The starting design was a 122-residue nanobody modelled against a LexA repressor DNA-binding domain-containing protein from Paenibacillus.

Target sequence: MKPLSKRQYAALQAIIKLSEDHGYPPTVREIMKEIELTSSSTVQVLLDKLEAKGYIKREGKTPRALTVLIRA

Starting nanobody: EVQLQASGGGLVQAGGSLRLSCAASGSLDDSWSRAWYRQSPGKERELVAKSKRGTIKYADSVKGRFTISNDAAKNTVDLQMNSLKPEDTAVYYCNALFVGFENGPLRIEPVWGQGTQVTVSS

Here is the predicted structure of the unmutated complex.
């Protein structure tokens, strides 16, 4: 597995924690708040890098079968 | 594929008891958390009780009154609710959640049951 920056690792840990806390995957805004960032575009770049490195996979088609990180 | 069906809701007087049951249609091993949430009108859905690998967490408002348990023989996740109060009135939802890595990227798979209404009269 490719290594993560501090910020990428924080984003991954936030996704795990928020999912376990809420019972469903977090929104970009919820991740933003958890890791204390003010820009949704910065969070989107972090998620892009996590996906490129094989840590996450984002799918918007099946809300109950596979995890969708960004939900309305 | 896991599906959940909640049952056991109803109308009960304050001080009474109810037992909610959540039947699972698929296999839930110990990698899955099981939980009950509730939602009152005008409020956000809140965690009531959660169980994973024998670790149990309760909302402060229900500690000592509610008990979450698993029944492996019936493949259910139950919530025993004692000493009910009017503020416990809500729609109760059961949930199962997988979070983990399985030969690949992080997998987050929530499954939700339909809600069951609990109404506690004074």
């Amino acid at each position: 597995m490719k290594p993560l920056s501090k910020r990428q690792y924080a984003a991954l840990q936030a996704i795990i924690k928020l999912s376990e806390d809420h019972g469903y995957p977090p929104t970009v805004r919820e991740i933003m708040k958890e890791i204390e960032l003010t820009s949704s575009s910065t969070v989107q770049v972090l998620l892009d890098k996590l996906e490129a490195k094989g840590y996450i996979k984002r799918e918007g088609k099946t809300p109950r079968a596979l995890t969708v990180l960004i939900r309305a | 594929e896991v599906q959940l069906q909640a049952s056991g809701g109803g109308l009960v007087q304050a001080g009474g008891s109810l037992r909610l049951s959540c039947a699972a249609s698929g296999s839930l091993d110990d990698s899955w958390s099981r939980a009950w949430y509730r939602q009152s009108p005008g409020k956000e859905r809140e965690l009531v009780a959660k169980s994973k690998r024998g670790t149990i967490k309760y909302a402060d408002s229900v500690k000592g009154r509610f008990t979450i348990s698993n029944d492996a023989a019936k493949n259910t996740v139950d919530l025993q609710m004692n000493s009910l109060k009017p503020e416990d009135t809500a729609v109760y939802y059961c949930n199962a959640l997988f979070v983990g890595f399985e030969n690949g990227p992080l997998r987050i798979e929530p499954v939700w049951g339909q809600g069951t209404q609990v109404t506690v009269s004074s």

Numbering runs sequentially along each chain, with no antibody scheme applied. All structures and binding changes here were predicted by computer, and none was measured in the lab.

CDR3 made most of the interface. Its Leu97 and Val99 lay against the target helix around Glu20, while Phe101, Pro105 and Leu106 covered target Ile16 and the Tyr55–Lys57 loop. Binder Ile108, Pro110 and framework Trp112 rested on the Gly23–Pro25 loop. Binder Tyr37, Lys50 and Asn95 hydrogen-bonded to the target backbone from Glu20 to Gly23, and Lys52 formed a salt bridge with Glu20. This served as the initial working design.

The P105L variant was predicted to bind more weakly than the working design. Binder Pro105 had packed against target Ile56 and Lys57, and with leucine the nanobody could not be placed reliably. Proline's rigidity may have helped shape this version of the loop.

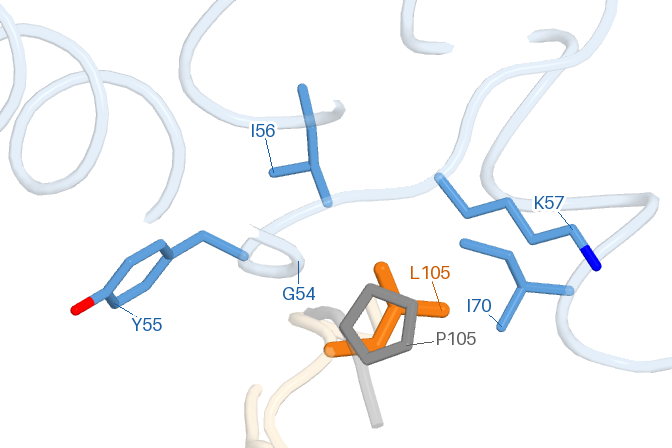
P105L beside target Ile56 and Lys57, with the old side chain gray, the new one orange and target residues blue. The close-ups each come from a single predicted structure, whose polar contacts are dashed; the description keeps to bonds found in a majority of the models.

With L106I+E109K applied, contact with the target was expected to weaken. Binder Leu106 had packed on target Ile16 and Ile56 and shared a backbone hydrogen bond with Tyr55, while Glu109 had no consistent partner. The variant had no dependable binding position, and the change in branching could not be separated from the charge reversal.

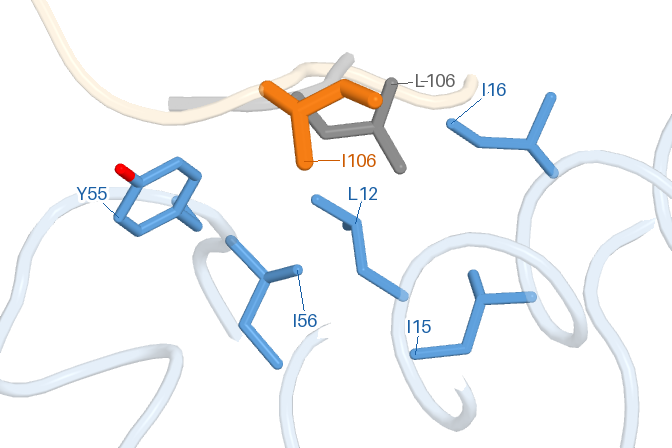
L106I among target Leu12, Ile15, Ile16, Tyr55 and Ile56.

In a word, the prediction for I108L+E109M was worse. Binder Ile108 had sat against target Ser19, Pro25 and Thr67, bonding to the Thr67 backbone. Leucine might have fitted there less well, but the placement was uncertain, and Glu109 had again been replaced too.

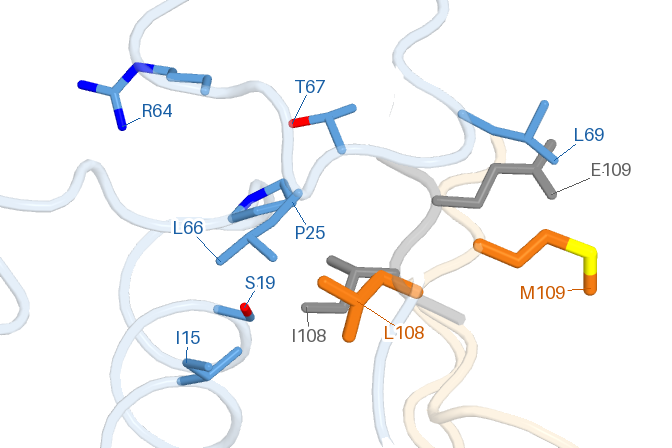
I108L+E109M near target Ser19, Pro25, Arg64 and Thr67.

Against the working design, V99I+P110Y was predicted to bind much more tightly. Binder Ile99 packed on target Ser19 and Glu20, where valine had met Ile16 and Glu20. Tyr110 kept proline's partners, Tyr24 and Pro25, plausibly giving them a broader surface. Elsewhere, binder Leu106 reached Val68 and Trp112 bonded to the Gly23 backbone, while Tyr37 lost its bond to His22. Both substitutions were carried forward in the new working design, their separate shares unknown.

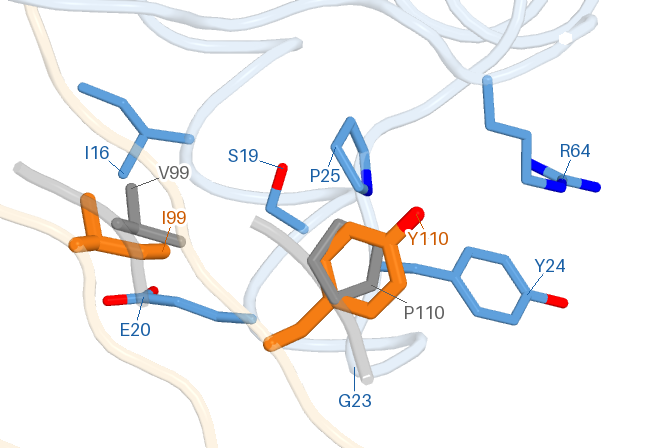
V99I+P110Y with target Ile16, Ser19, Glu20, Tyr24 and Pro25.

When P105A was applied, predicted binding stayed about the same. In the working design, Pro105 now packed on target Gly54, Ile56, Lys57 and Leu69, with backbone bonds to Leu69 and Ile70. Alanine only grazed Gly54–Ile56, and binder Ile108 left Ser19, but Leu106 gained Ile15 and Ile56, which may have compensated. Proline was retained.

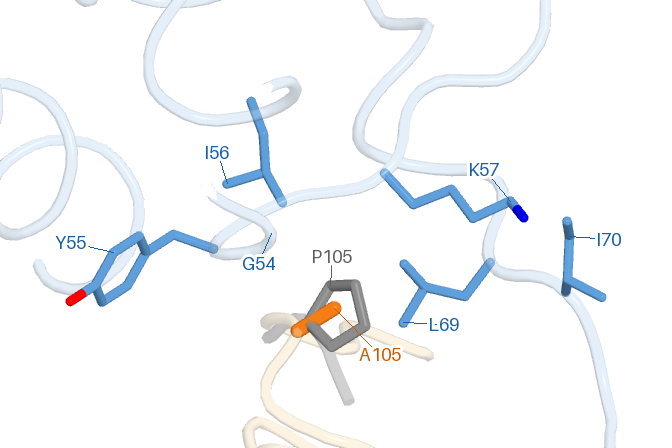
P105A beside target Gly54, Tyr55, Ile56 and Lys57.

The computed verdict on L97D+G104F was far worse, with no reliable bound arrangement. Binder Leu97 had covered target Gly23, and Gly104 had made backbone bonds with Ile70 and Arg71. Aspartate put a charge at a packing position and phenylalanine added bulk where there had been none, so either could have been responsible.

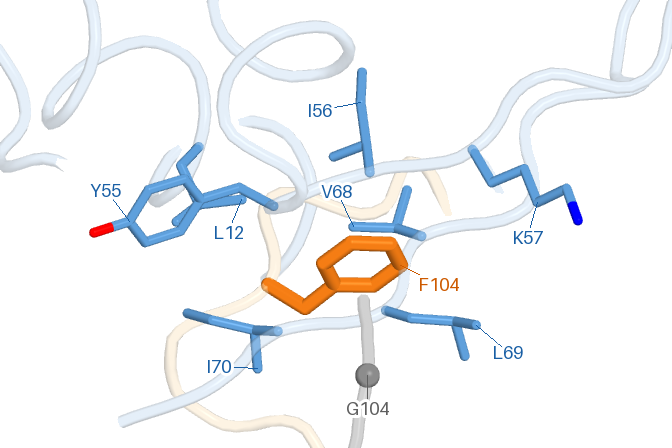
G104F laid onto the working design's pose, near target Tyr55, Val68, Leu69 and Ile70.

The G100F+Y110T variant came out as a weaker predicted binder than the working design. Binder Gly100 had brushed target Ile70, and phenylalanine found no lasting partner. Thr110 kept Tyr24 and bonded to the Gly23 backbone but gave up Pro25. The nanobody shifted, bringing its Trp32 and Phe98 onto Arg71 and Phe101 onto Met1, while Asn95 lost its Gly23 bond and Leu106 left Val68. This was consistent with a role for the ring at 110, without isolating it.

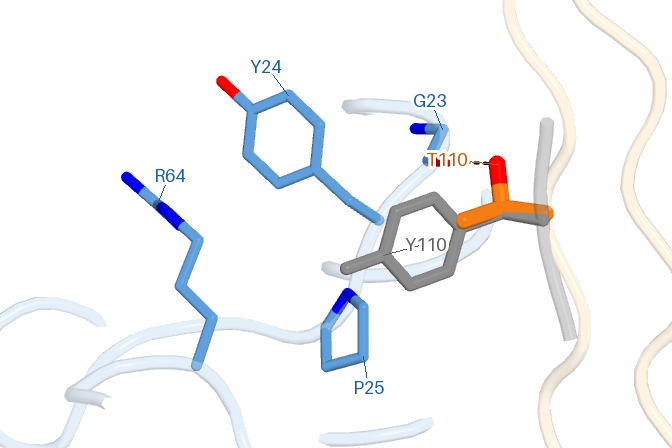
Y110T beside target Gly23, Tyr24 and Pro25.

Applying P105V+Y110A was expected to weaken binding greatly, and the complex became uncertain. Alanine removed the ring that had covered target Tyr24 and Pro25, while valine replaced the proline against Ile56 and Lys57. Disturbing both patches together may have left the loop too little support.

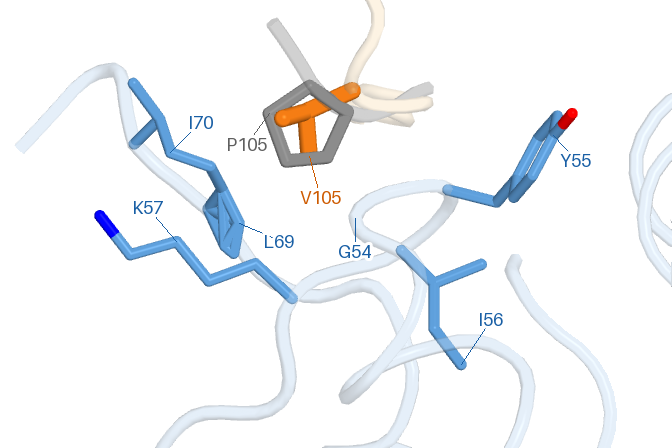
P105V near target Gly54, Ile56, Lys57 and Leu69.

L106V could be summed up as far worse in the prediction. Binder Leu106 had packed on target Ile16, Val68 and Ile70, with backbone bonds to Tyr55, Val68 and Leu69. Valine kept only the Tyr55 bond. As this substitution came alone, it suggested that leucine's length and shape mattered for filling this hydrophobic site.

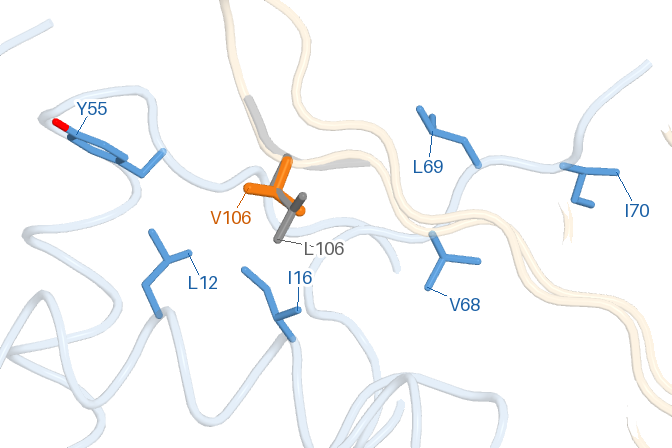
L106V among target Ile16, Tyr55, Val68 and Ile70.

Compared with the working design, P105I+L106I was predicted to bind much more weakly and had no trustworthy placement. It put adjacent β-branched residues, which fork close to the backbone, where the binder had bonded to target Tyr55 and Val68–Ile70. Crowding of that backbone pairing was one possible cause.

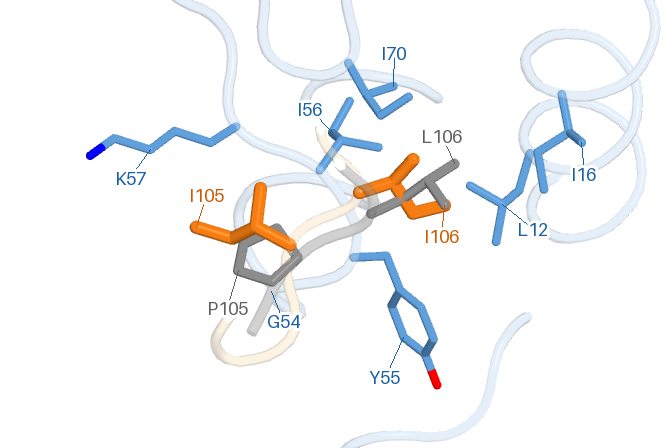
P105I+L106I near target Ile16, Tyr55, Ile56 and Ile70.

With P105Y in place, modelled binding weakened sharply. Tyrosine packed on target Gly54, Leu69 and Arg71 but lost proline's contacts with Ile56 and Lys57 and its backbone bonds. Binder Gly104 gained a backbone bond to Ala72 and Arg107 met Thr67, yet Leu106 lost its bond to Tyr55. The large ring seemed to draw the loop away from Tyr55–Lys57.

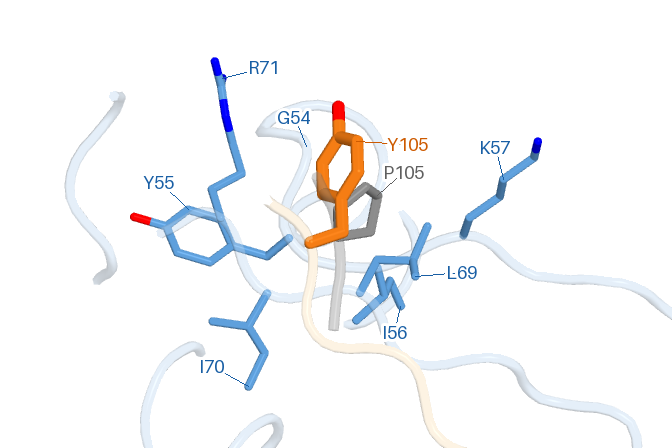
P105Y with target Gly54, Ile56, Leu69 and Arg71.

For L97F+I108L, the prediction was much worse. Binder Leu97 had lain on target Gly23, and Ile108 on Ser19, Pro25 and Val68. Both replacements were hydrophobic, yet no convincing complex emerged, hinting that shape mattered at one or both sites.

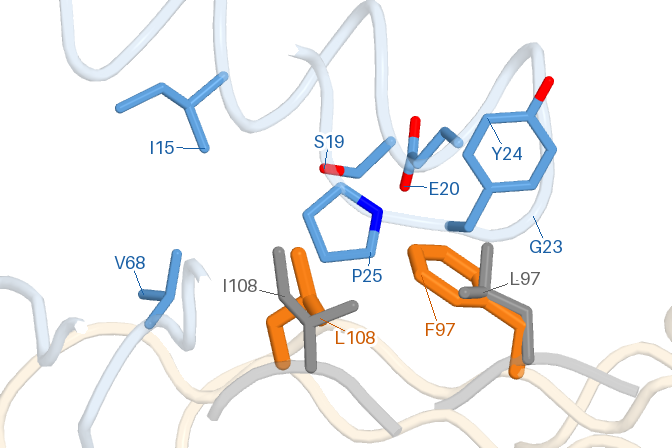
L97F+I108L near target Ser19, Gly23, Pro25 and Val68.

The E102Y variant and the working design were predicted to bind about equally. Binder Glu102 had only skimmed target Ile70, and tyrosine made no regular contact, so the position probably lay outside the useful interface. Glutamate stayed.

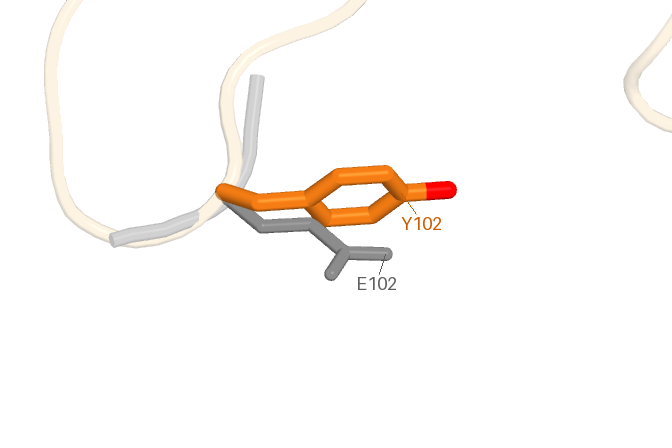
E102Y, with no target residue close enough to be drawn.

When R107V was applied, contact with the target was expected to strengthen. Binder Arg107 had shared a backbone bond with target Val68, whereas valine packed on Leu69, and binder Leu106 lost its packing on Val68. A compact nonpolar side chain may have suited this hydrophobic stretch better than a long charged one. The variant became the working design.

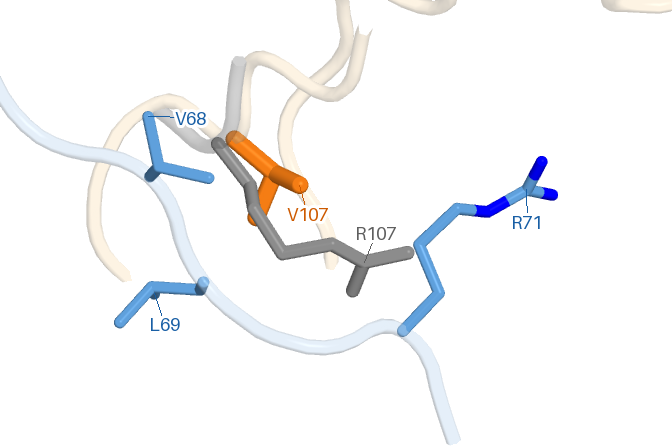
R107V beside target Val68, Leu69 and Arg71.

In a word, F98Y+P105L was predicted to be better. Neither residue at binder position 98 held a steady contact, and Leu105 kept target Ile56 while dropping proline's Lys57. The gains came nearby, as binder Phe101 reached Ile16 and Leu106 reached Leu12 and Ile15. P105L alone had weakened the starting design in the predictions, so its effect apparently depended on Tyr98 or on the substitutions adopted since. The pair was carried into the working design.

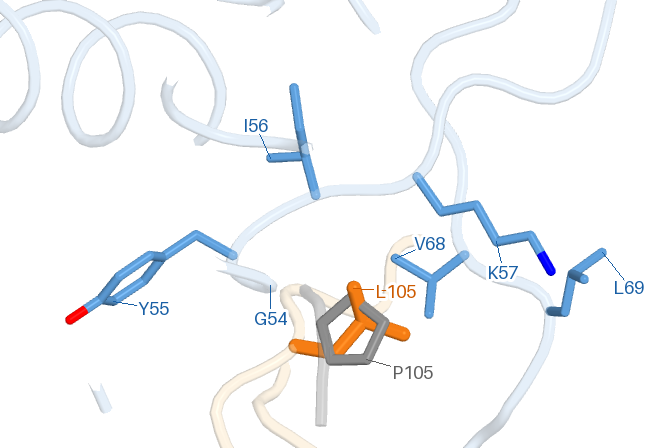
P105L near target Tyr55, Ile56 and Lys57.

Relative to that working design, N95T+I99L was predicted to bind far more weakly, with no dependable placement. Binder Asn95 had bonded to the target Gly23 backbone, and Ile99 had packed on Ile16, Ser19 and Glu20. The shorter threonine may have missed the bond, or leucine may have matched the helix poorly.

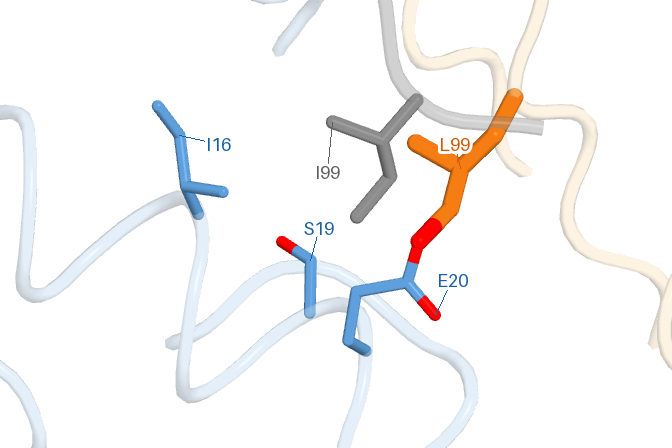
I99L beside target Ile16, Ser19 and Glu20.

Once L106Y was applied, binding was expected to weaken greatly. Binder Leu106 had nestled among target Leu12, Ile15, Ile16 and Ile56 while bonding to the Tyr55 backbone. The variant could not be positioned with confidence, perhaps because a rigid ring with a polar tip did not fit this aliphatic pocket.

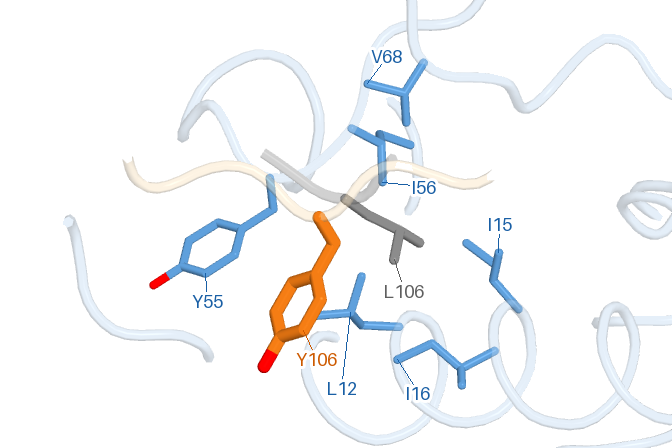
L106Y laid onto the working design's pose, among target Leu12, Ile15, Ile16 and Ile56.

The best design overall carried F98Y+V99I+P105L+R107V+P110Y. It was predicted to bind far better than the start, with a confidently modelled interface.

Final nanobody: EVQLQASGGGLVQAGGSLRLSCAASGSLDDSWSRAWYRQSPGKERELVAKSKRGTIKYADSVKGRFTISNDAAKNTVDLQMNSLKPEDTAVYYCNALYIGFENGLLVIEYVWGQGTQVTVSS

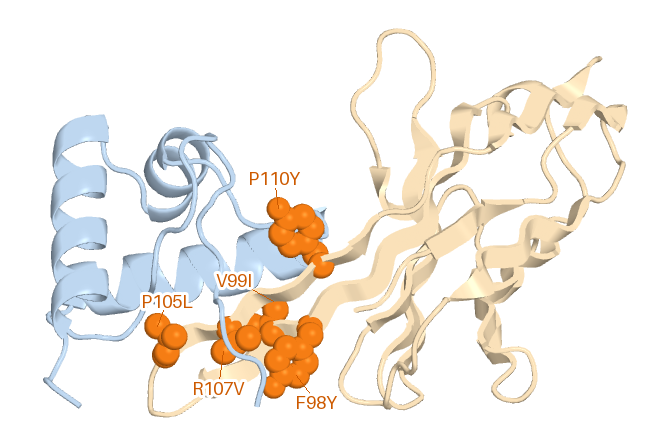
The whole final complex, with the target pale blue, the binder pale orange and side chains that differ from the start as orange spheres.

The predictions favored a CDR3 that covered the target's hydrophobic surface with closely fitted side chains. The clearest preference was for leucine at binder position 106, among target Leu12, Ile15, Ile16 and Ile56, since the smaller valine and larger tyrosine each fared far worse. Binder Ile99 and Phe101 extended this cover along the helix. Compact, nonpolar Val107 suited the target's C-terminal stretch, finally packing on Ile70 and Arg71, and binder Glu109 formed a salt bridge with Arg71.

Around target Gly23–Pro25, the favored arrangement had aliphatic Leu97 and Ile108 alongside aromatic Tyr110 and Trp112, although changes at 97, 108 and 110 were only tried in pairs. Binder Tyr37, Lys50, Asn95 and Trp112 supplied hydrogen bonds to the target backbone at Glu20, Asp21 and Gly23. Position 105 depended on context, accepting proline, alanine or leucine in different backgrounds, and an aromatic at 102 added nothing. The predictions argued against tyrosine at 105 and any resizing of Leu106 and, less directly, against β-branching at 105, shrinking Tyr110, or replacing Asn95, Leu97, Gly104 or Ile108.